# Antibody mutations against an AraC-type arabinose-binding/dimerisation domain-containing protein

The target was an AraC-type arabinose-binding/dimerisation domain-containing protein from Streptococcus.

Target sequence: MLADLLELVRYHDDQIASRSLHQSLGFKQSVVLYAMYQGETISNESSPEGKLLLVLEGRLLVSLTDQTHDVKAGGLISISAHQSYHLEAVTNCKYLQIEMV

Starting antibody Fv, numbered sequentially along each chain: VH: QVQLVQSGAEVKKPGASVKVSCKGSGYSLKKSYIHWVRQAPGQRLEWIGEIDPEDGKPKYNQKFKGRVTLTVDISASTAYMELSSLRSEDTAVYYCARKRNRRGILQQLRIWGQGTLVTVSS VL: DVVMTQSPLSLPVTPGEPASISCRSSQSLLYIAGINLLNWYLQKPGQSPQLLIYGASNRASGVPDRFSGSGSGTDFTLKISRVEAEDVGVYYCMQTRHSPPTFGQGTKVEIK

Predicted complex (target, then binder):
């Protein structure tokens, strides 16, 4: 059991920190907790798996093709398999990324 | 530590040119656009232009069209601003600045050079 | 060019009291996803500008929480809940929604 996900990863100035949780949860699929310092970005051109992003605190801009979403704490967004995306931390932001089959 | 260090003060006559350098340290210059901003005495800040260090393509404020040239030397981690046909109105402190990430929508000029005073007088 | 108008242009304050600075844009600064492309900078005497607020309301790292930004579209406000001696300088709003980016005239904050 993983209590208090917000405590498992910390913000670092000008960095993106992550913690893989799949072993603790007993899963083969990727489950990663991210802490993005304000203004940091992540881009992915293609991924064979779809994924869910659950924002735990802060605000995350999620750009999908021609659409951009400001996802706040408690917000959930899906990214389809092979879909390009861009993430930008509007504030310091923590989110959970779960790989889907 | 990330820093932008600019060249020293310049005194120029009308009609001359000036080239201000902006050297980055503690990071790769390729990571973000370099912006140039000036401030004449008692005046507001004024955007001059920006340059993408990855492809060397500049974008200029039309006010300076034909008089300003922005360049970058990646191997020296240095950006340059050259302003030609100087007039007394060009007397100002010239700043270089950068945002943290090149692809961000939020325009966050977080790192500023110390400024370079250019004085144009006869 | 988009005209940025600040009010007041001079703001003498007593330490410990609140301060408020207005910034008005001649065009809307609203962009995609509800983001307003409006930043606030402080230029302390003899120093380069430093970022305080970005996206109208987000504090930059290291900026004390007595600073807050608000507003949307064309009307924006920077507030200092309790002014400290170190807060003196000139405050500028900057829009980056429209090319070229433009700044307000500045608001000089000084201690009475």

All structures and binding effects were computed predictions, not experimental measurements.

## Heavy-chain K30T, D55N, R103Y and Q107I

This mutant was predicted to impair binding relative to the starting design. Of the replaced residues, only heavy-chain R103 had a steady contact, a hydrogen bond to target S43. Tyrosine removed its charge and flexible reach, but the complex could not be modelled reliably, so the cause remained open.

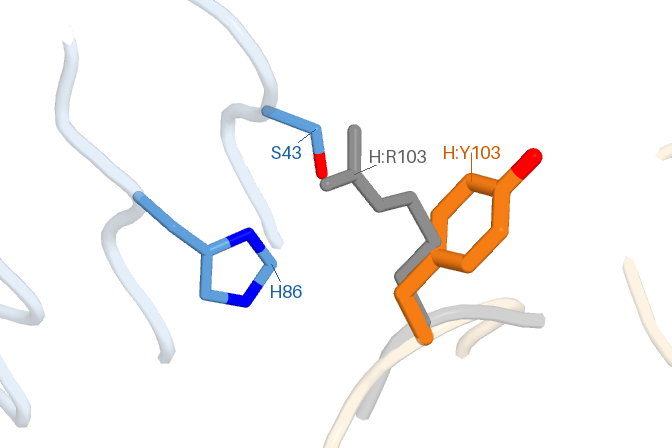
Heavy-chain R103Y is shown with the old side chain gray, the new one orange, and target S43 and H86 blue. Dashes in these pictures mark polar contacts in a single prediction; some don't hold up in repeat predictions, and the text doesn't count them.

## Heavy-chain N101L

N101L was computed to be unfavorable. The asparagine, in CDR-H3, had hydrogen-bonded to the backbone of target G39 and rested against E40. Leucine is similar in size but lacks the amide, so losing that bond was a plausible cause, although the mutant's placement was uncertain.

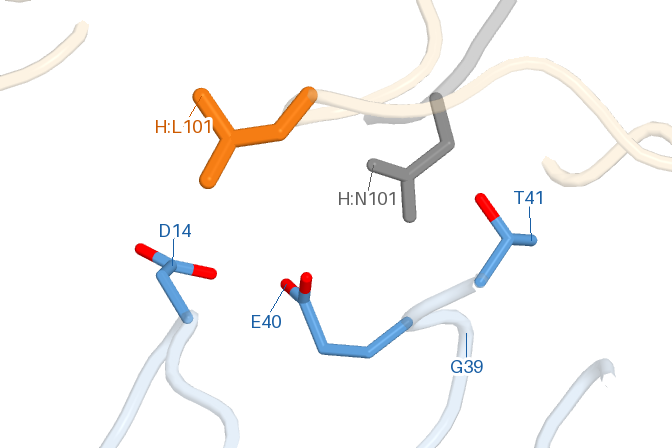
Heavy-chain N101L is shown with target D14, G39, E40 and T41.

## Heavy-chain I105S, L106P and R110K with light-chain I32R

Together these mutations were predicted to be harmful. Heavy-chain I105 and L106 had covered target L61 and V90, respectively, while both backbones hydrogen-bonded to E88. Serine offers less nonpolar surface, and proline has no backbone NH. Either might have mattered, as might the new charge near target T68, but no dependable structure emerged.

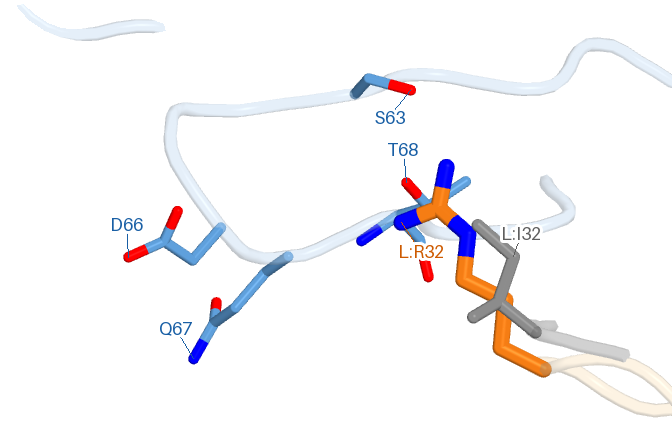
Light-chain I32R is overlaid on the earlier design's pose, beside target S63, D66, Q67 and T68.

## Heavy-chain G56N, L106F and R110K with light-chain A33G

The computed effect was unfavorable. Phenylalanine added bulk where heavy-chain L106 had met target E88 and V90, and glycine removed the methyl group of light-chain A33 beside target T68. With the binding geometry unresolved, no single mutation could be blamed.

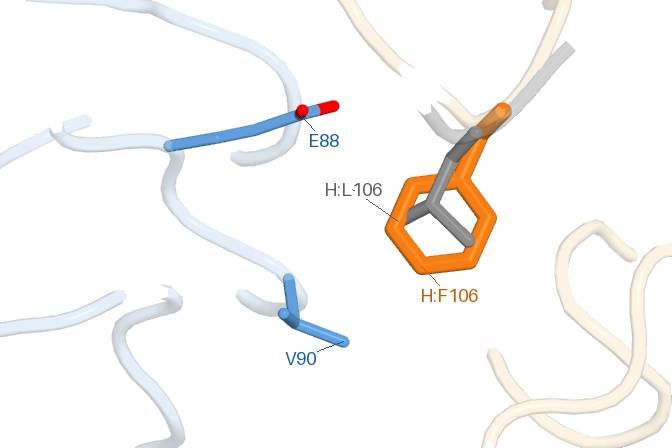
Heavy-chain L106F appears with target E88 and V90.

## Heavy-chain R103S with light-chain I32V, I35V and N58K

This combination was predicted to impair binding. It shortened the side chains that had reached target S43, T68 and L61, while light-chain N58K introduced a positive charge near target R59. Lost contact and repulsion were both possible, but the model was too uncertain to distinguish them.

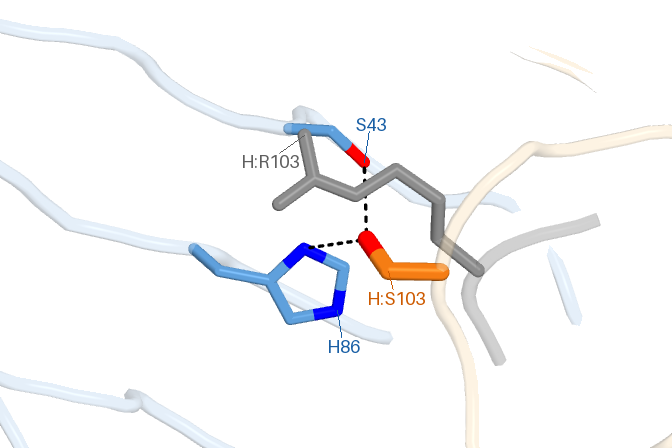
Heavy-chain R103S is drawn with target S43 and H86.

## Light-chain I32Y

I32Y was predicted to improve binding, and this mutant became the current lead. Like isoleucine, the CDR-L1 tyrosine lay against target T68. Elsewhere, the backbone of heavy-chain R103 gained a hydrogen bond to target H86 and light-chain A33 reached target D70, while heavy-chain R110 lost its bond to target Q38. The benefit may have come from the interface settling differently.

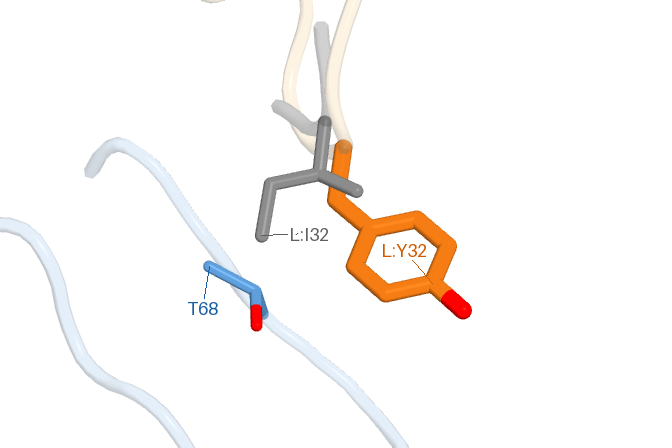
Light-chain I32Y is shown beside target T68.

## Heavy-chain R103P and I105E with light-chain A33D and I35V

These mutations were predicted to be very harmful compared with the current lead. Proline constrained a backbone that had bonded to target H86. Glutamate put charge where heavy-chain I105 had met nonpolar target L61, and aspartate risked repelling target D70. Without a trustworthy structure, these explanations remained inferences.

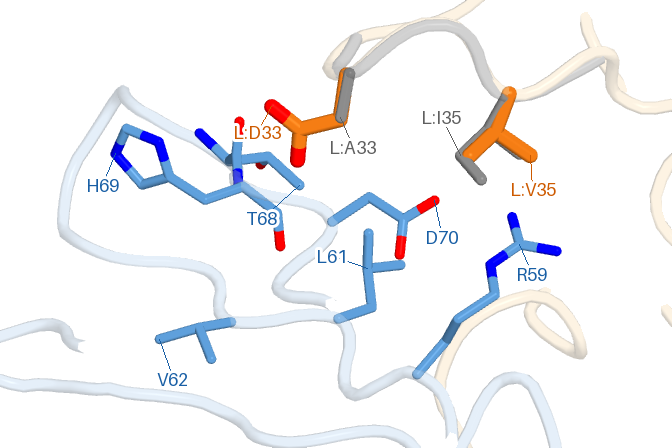
Light-chain A33D and I35V are overlaid on the earlier design's pose, with target residues including L61, T68 and D70.

## Heavy-chain R103N with light-chain Y31F, A33G and R59K

This set was computed to be unfavorable. Heavy-chain N103 lost the backbone hydrogen bond to target H86, and light-chain K59 lost the one to target Q38. Light-chain G33 only grazed a patch where alanine had fitted against target T68, H69 and D70. Light-chain position 31 made no steady contact either way.

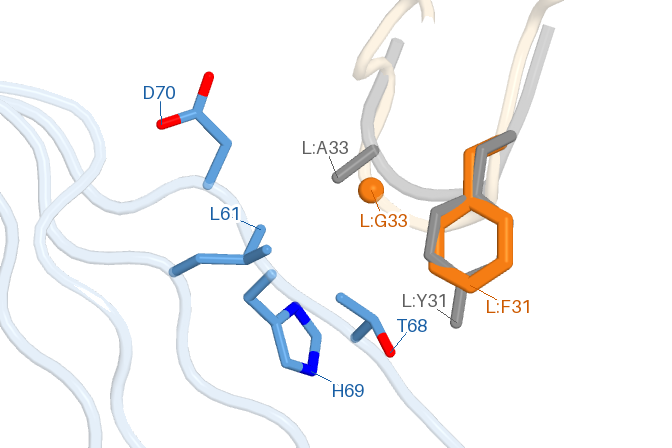
Light-chain A33G and Y31F appear with target L61, T68, H69 and D70.

## Heavy-chain L106F and Q107I with light-chain A33G and A60F

Binding was predicted to be severely impaired. Heavy-chain Q107 hydrogen-bonded to target Q38 in the current lead, which an isoleucine side chain cannot do. Packing around target V90 and T68 may also have suffered, though the mutant could not be placed with confidence.

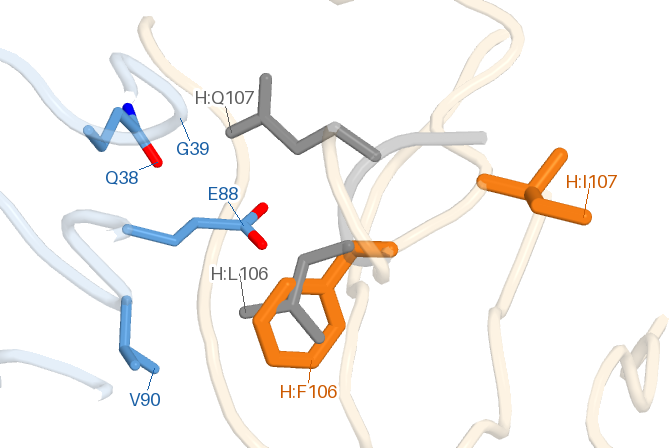
Heavy-chain L106F and Q107I are shown with target Q38, G39, E88 and V90.

## Light-chain A60F

Alone, A60F was predicted to be helpful, and it joined I32Y in the current lead. Both old and new residues at this CDR-L2 position merely brushed target Q38, so local contacts did not explain the gain. Elsewhere, heavy-chain R100 acquired a hydrogen bond to the backbone of target D14. The previous combination had thus concealed a favorable mutation.

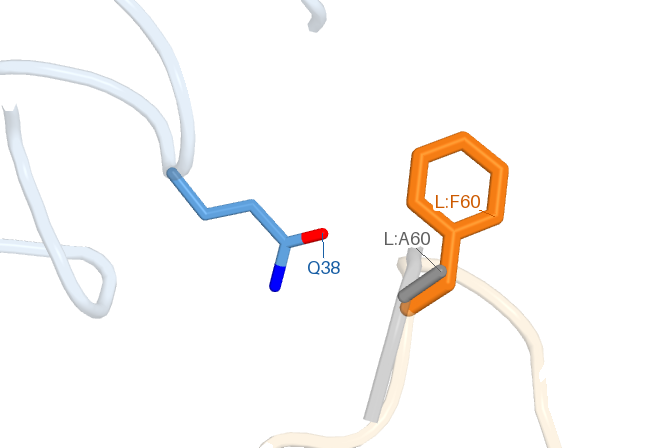
Light-chain A60F is drawn beside target Q38.

## Light-chain A33V

A33V was predicted to impair binding. Alanine had nestled against target T68, H69 and D70, whereas valine only skimmed D70. Light-chain N58 also lost a hydrogen bond to target R59. In this version of the loop, the branched side chain apparently fitted less well.

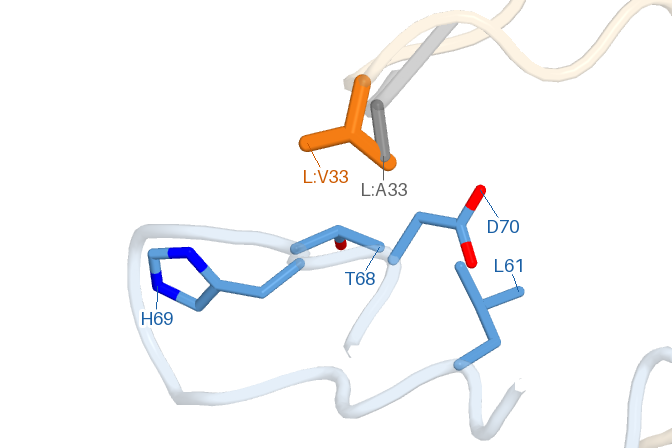
Light-chain A33V appears with target L61, T68, H69 and D70.

## Light-chain A33K

Lysine here was computed to be unfavorable. Despite its opposite charge, it formed no salt bridge with target D70 and scarcely reached it. Alanine's packing disappeared, as did the bond from heavy-chain Q107 to target Q38.

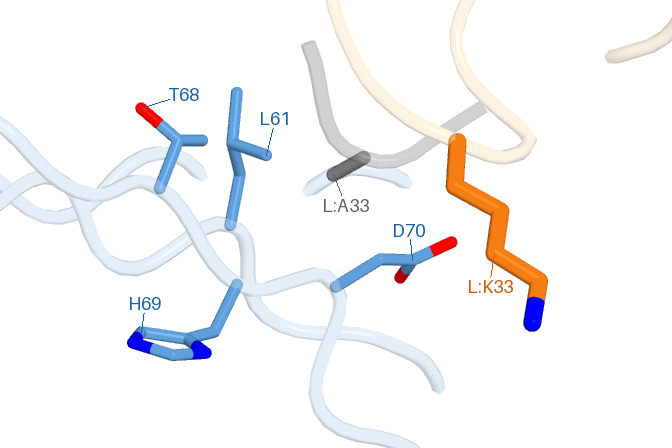
Light-chain A33K is shown with target L61, T68, H69 and D70.

## Heavy-chain R110K

R110K was predicted to be harmless but offered no clear gain, and it was not kept. In the current lead, the arginine formed a salt bridge with target D14. Lysine preserved it, suggesting that positive charge mattered more than side-chain shape.

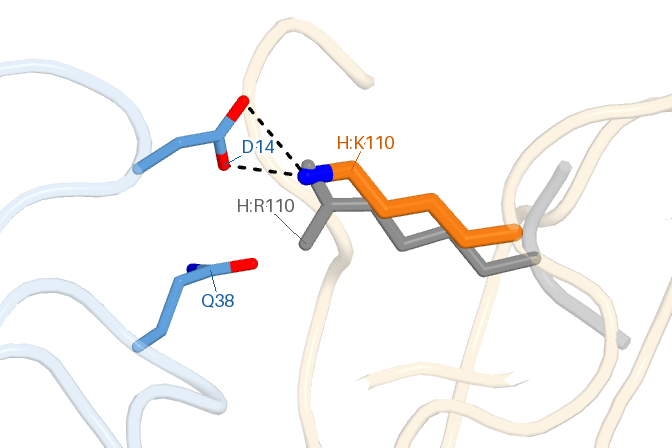
Heavy-chain R110K is drawn with target D14 and Q38.

## Light-chain L30V, Y32V, A33V and R59N

This mutant was predicted to improve binding, and all four mutations entered the current lead. Light-chain V30, like leucine, made no steady contact. Light-chain V32 still met target T68, and light-chain N59 kept the backbone bond to target Q38.

Light-chain V33 again gave up alanine's packing, and light-chain N58 again lost its bond to target R59. This time, however, the backbone of light-chain G34 bonded to that arginine, and light-chain I35 reached target V90. A rearranged CDR-L1 may have compensated, but no mutation could be credited alone.

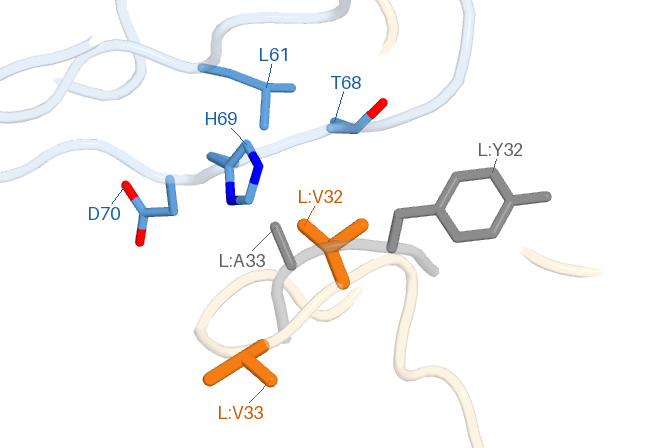
Light-chain A33V and Y32V appear with target L61, T68, H69 and D70.

## Heavy-chain R100W, R103I and I105V with light-chain F60H

These changes were predicted to be harmful. In the current lead, heavy-chain R100 and R103 formed salt bridges with target E40 and E45, respectively. Both vanished, although tryptophan still hydrogen-bonded to E40. Heavy-chain V105 kept its backbone bond to target E88 but fell short of L61, while light-chain position 60 stayed peripheral. Lost charge pairing and packing probably contributed.

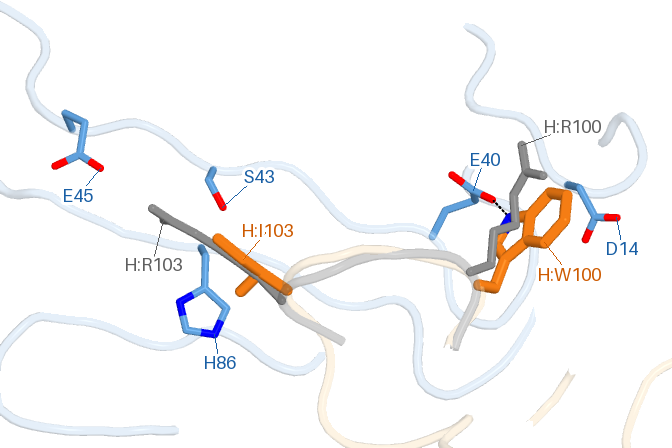
Heavy-chain R103I and R100W are shown with target D14, E40, S43, E45 and H86.

## Heavy-chain L106F, Q107I and R110K with light-chain V32S

The result was computed to be strongly unfavorable. Heavy-chain F106 still lay against target E88 and V90 but lost the backbone bond to E88, and heavy-chain I107 lost touch with target Q38 and G39. Heavy-chain K110 and light-chain S32 preserved their predecessors' contacts. Heavy-chain R100 shifted from target D14 toward Y37 and Q38, and heavy-chain R103 lost its bond to target H86, suggesting a broader disturbance of CDR-H3.

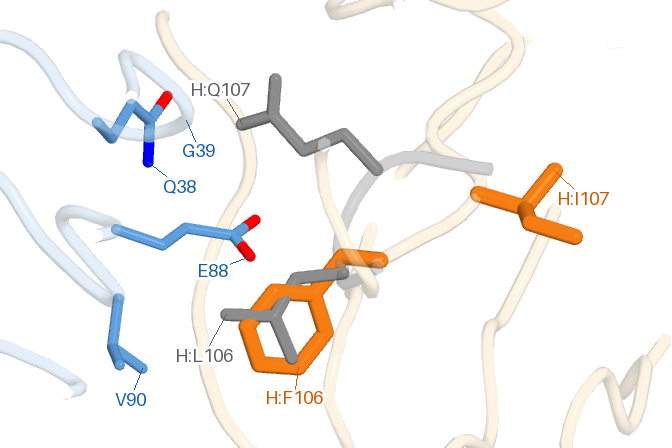
Heavy-chain L106F and Q107I are drawn with target Q38, G39, E88 and V90.

## Heavy-chain L106D and R110K with light-chain V32R and F60A

This mutant was predicted to impair binding greatly. Aspartate replaced a leucine that had lain against acidic target E88 and nonpolar V90, probably suiting neither, and light-chain F60A undid an earlier gain. No reliable complex was available to check this reading.

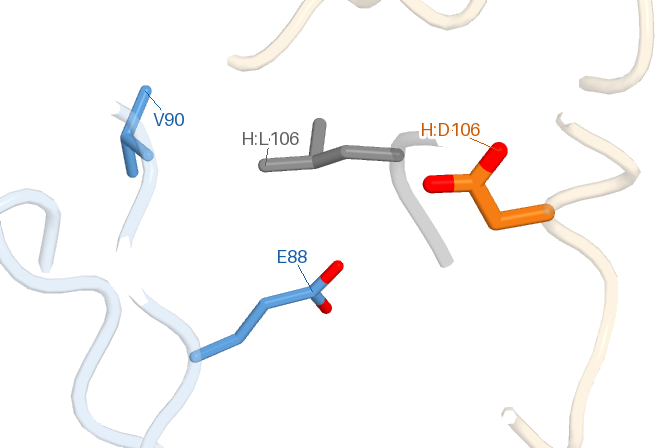
Heavy-chain L106D is overlaid on the earlier design's pose, beside target E88 and V90.

## The final design and what the predictions favored

The best design carried light-chain L30V, I32V, A33V, R59N and A60F, with the heavy chain unchanged. It was predicted to bind far better than the start, and its interface was modelled with confidence.

Final sequence: VH: QVQLVQSGAEVKKPGASVKVSCKGSGYSLKKSYIHWVRQAPGQRLEWIGEIDPEDGKPKYNQKFKGRVTLTVDISASTAYMELSSLRSEDTAVYYCARKRNRRGILQQLRIWGQGTLVTVSS VL: DVVMTQSPLSLPVTPGEPASISCRSSQSLVYVVGINLLNWYLQKPGQSPQLLIYGASNNFSGVPDRFSGSGSGTDFTLKISRVEAEDVGVYYCMQTRHSPPTFGQGTKVEIK

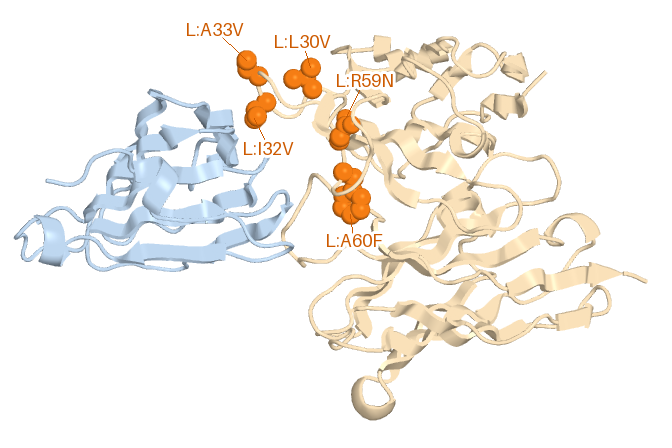
The whole final complex shows the target in pale blue, the binder in pale orange, and side chains that differ from the start as orange spheres.

On the heavy chain, the predictions favored preserving CDR-H3. Positive side chains at 100, 103 and 110 paired with target E40, E45 and D14, with lysine also acceptable at 110. Amides at heavy-chain 101 and 107 bonded to the target's Q38–E40 stretch. Aliphatic heavy-chain I105 and L106 covered target L61 and V90 while their backbones held E88.

On the light chain, the favored designs had a nonpolar or aromatic residue at 32 against target T68 and retained isoleucine at 35. Light-chain Y54, S61 and the backbone at 59 engaged the target around Y37, Q38 and V90. Phenylalanine was preferred to alanine at light-chain 60, despite little direct contact.

The predictions argued against leucine at heavy-chain 101 and against valine or lysine as lone changes at light-chain 33. They also disfavored combinations that removed CDR-H3's positive charges or altered heavy-chain 105–107, although those mutations were never tested singly.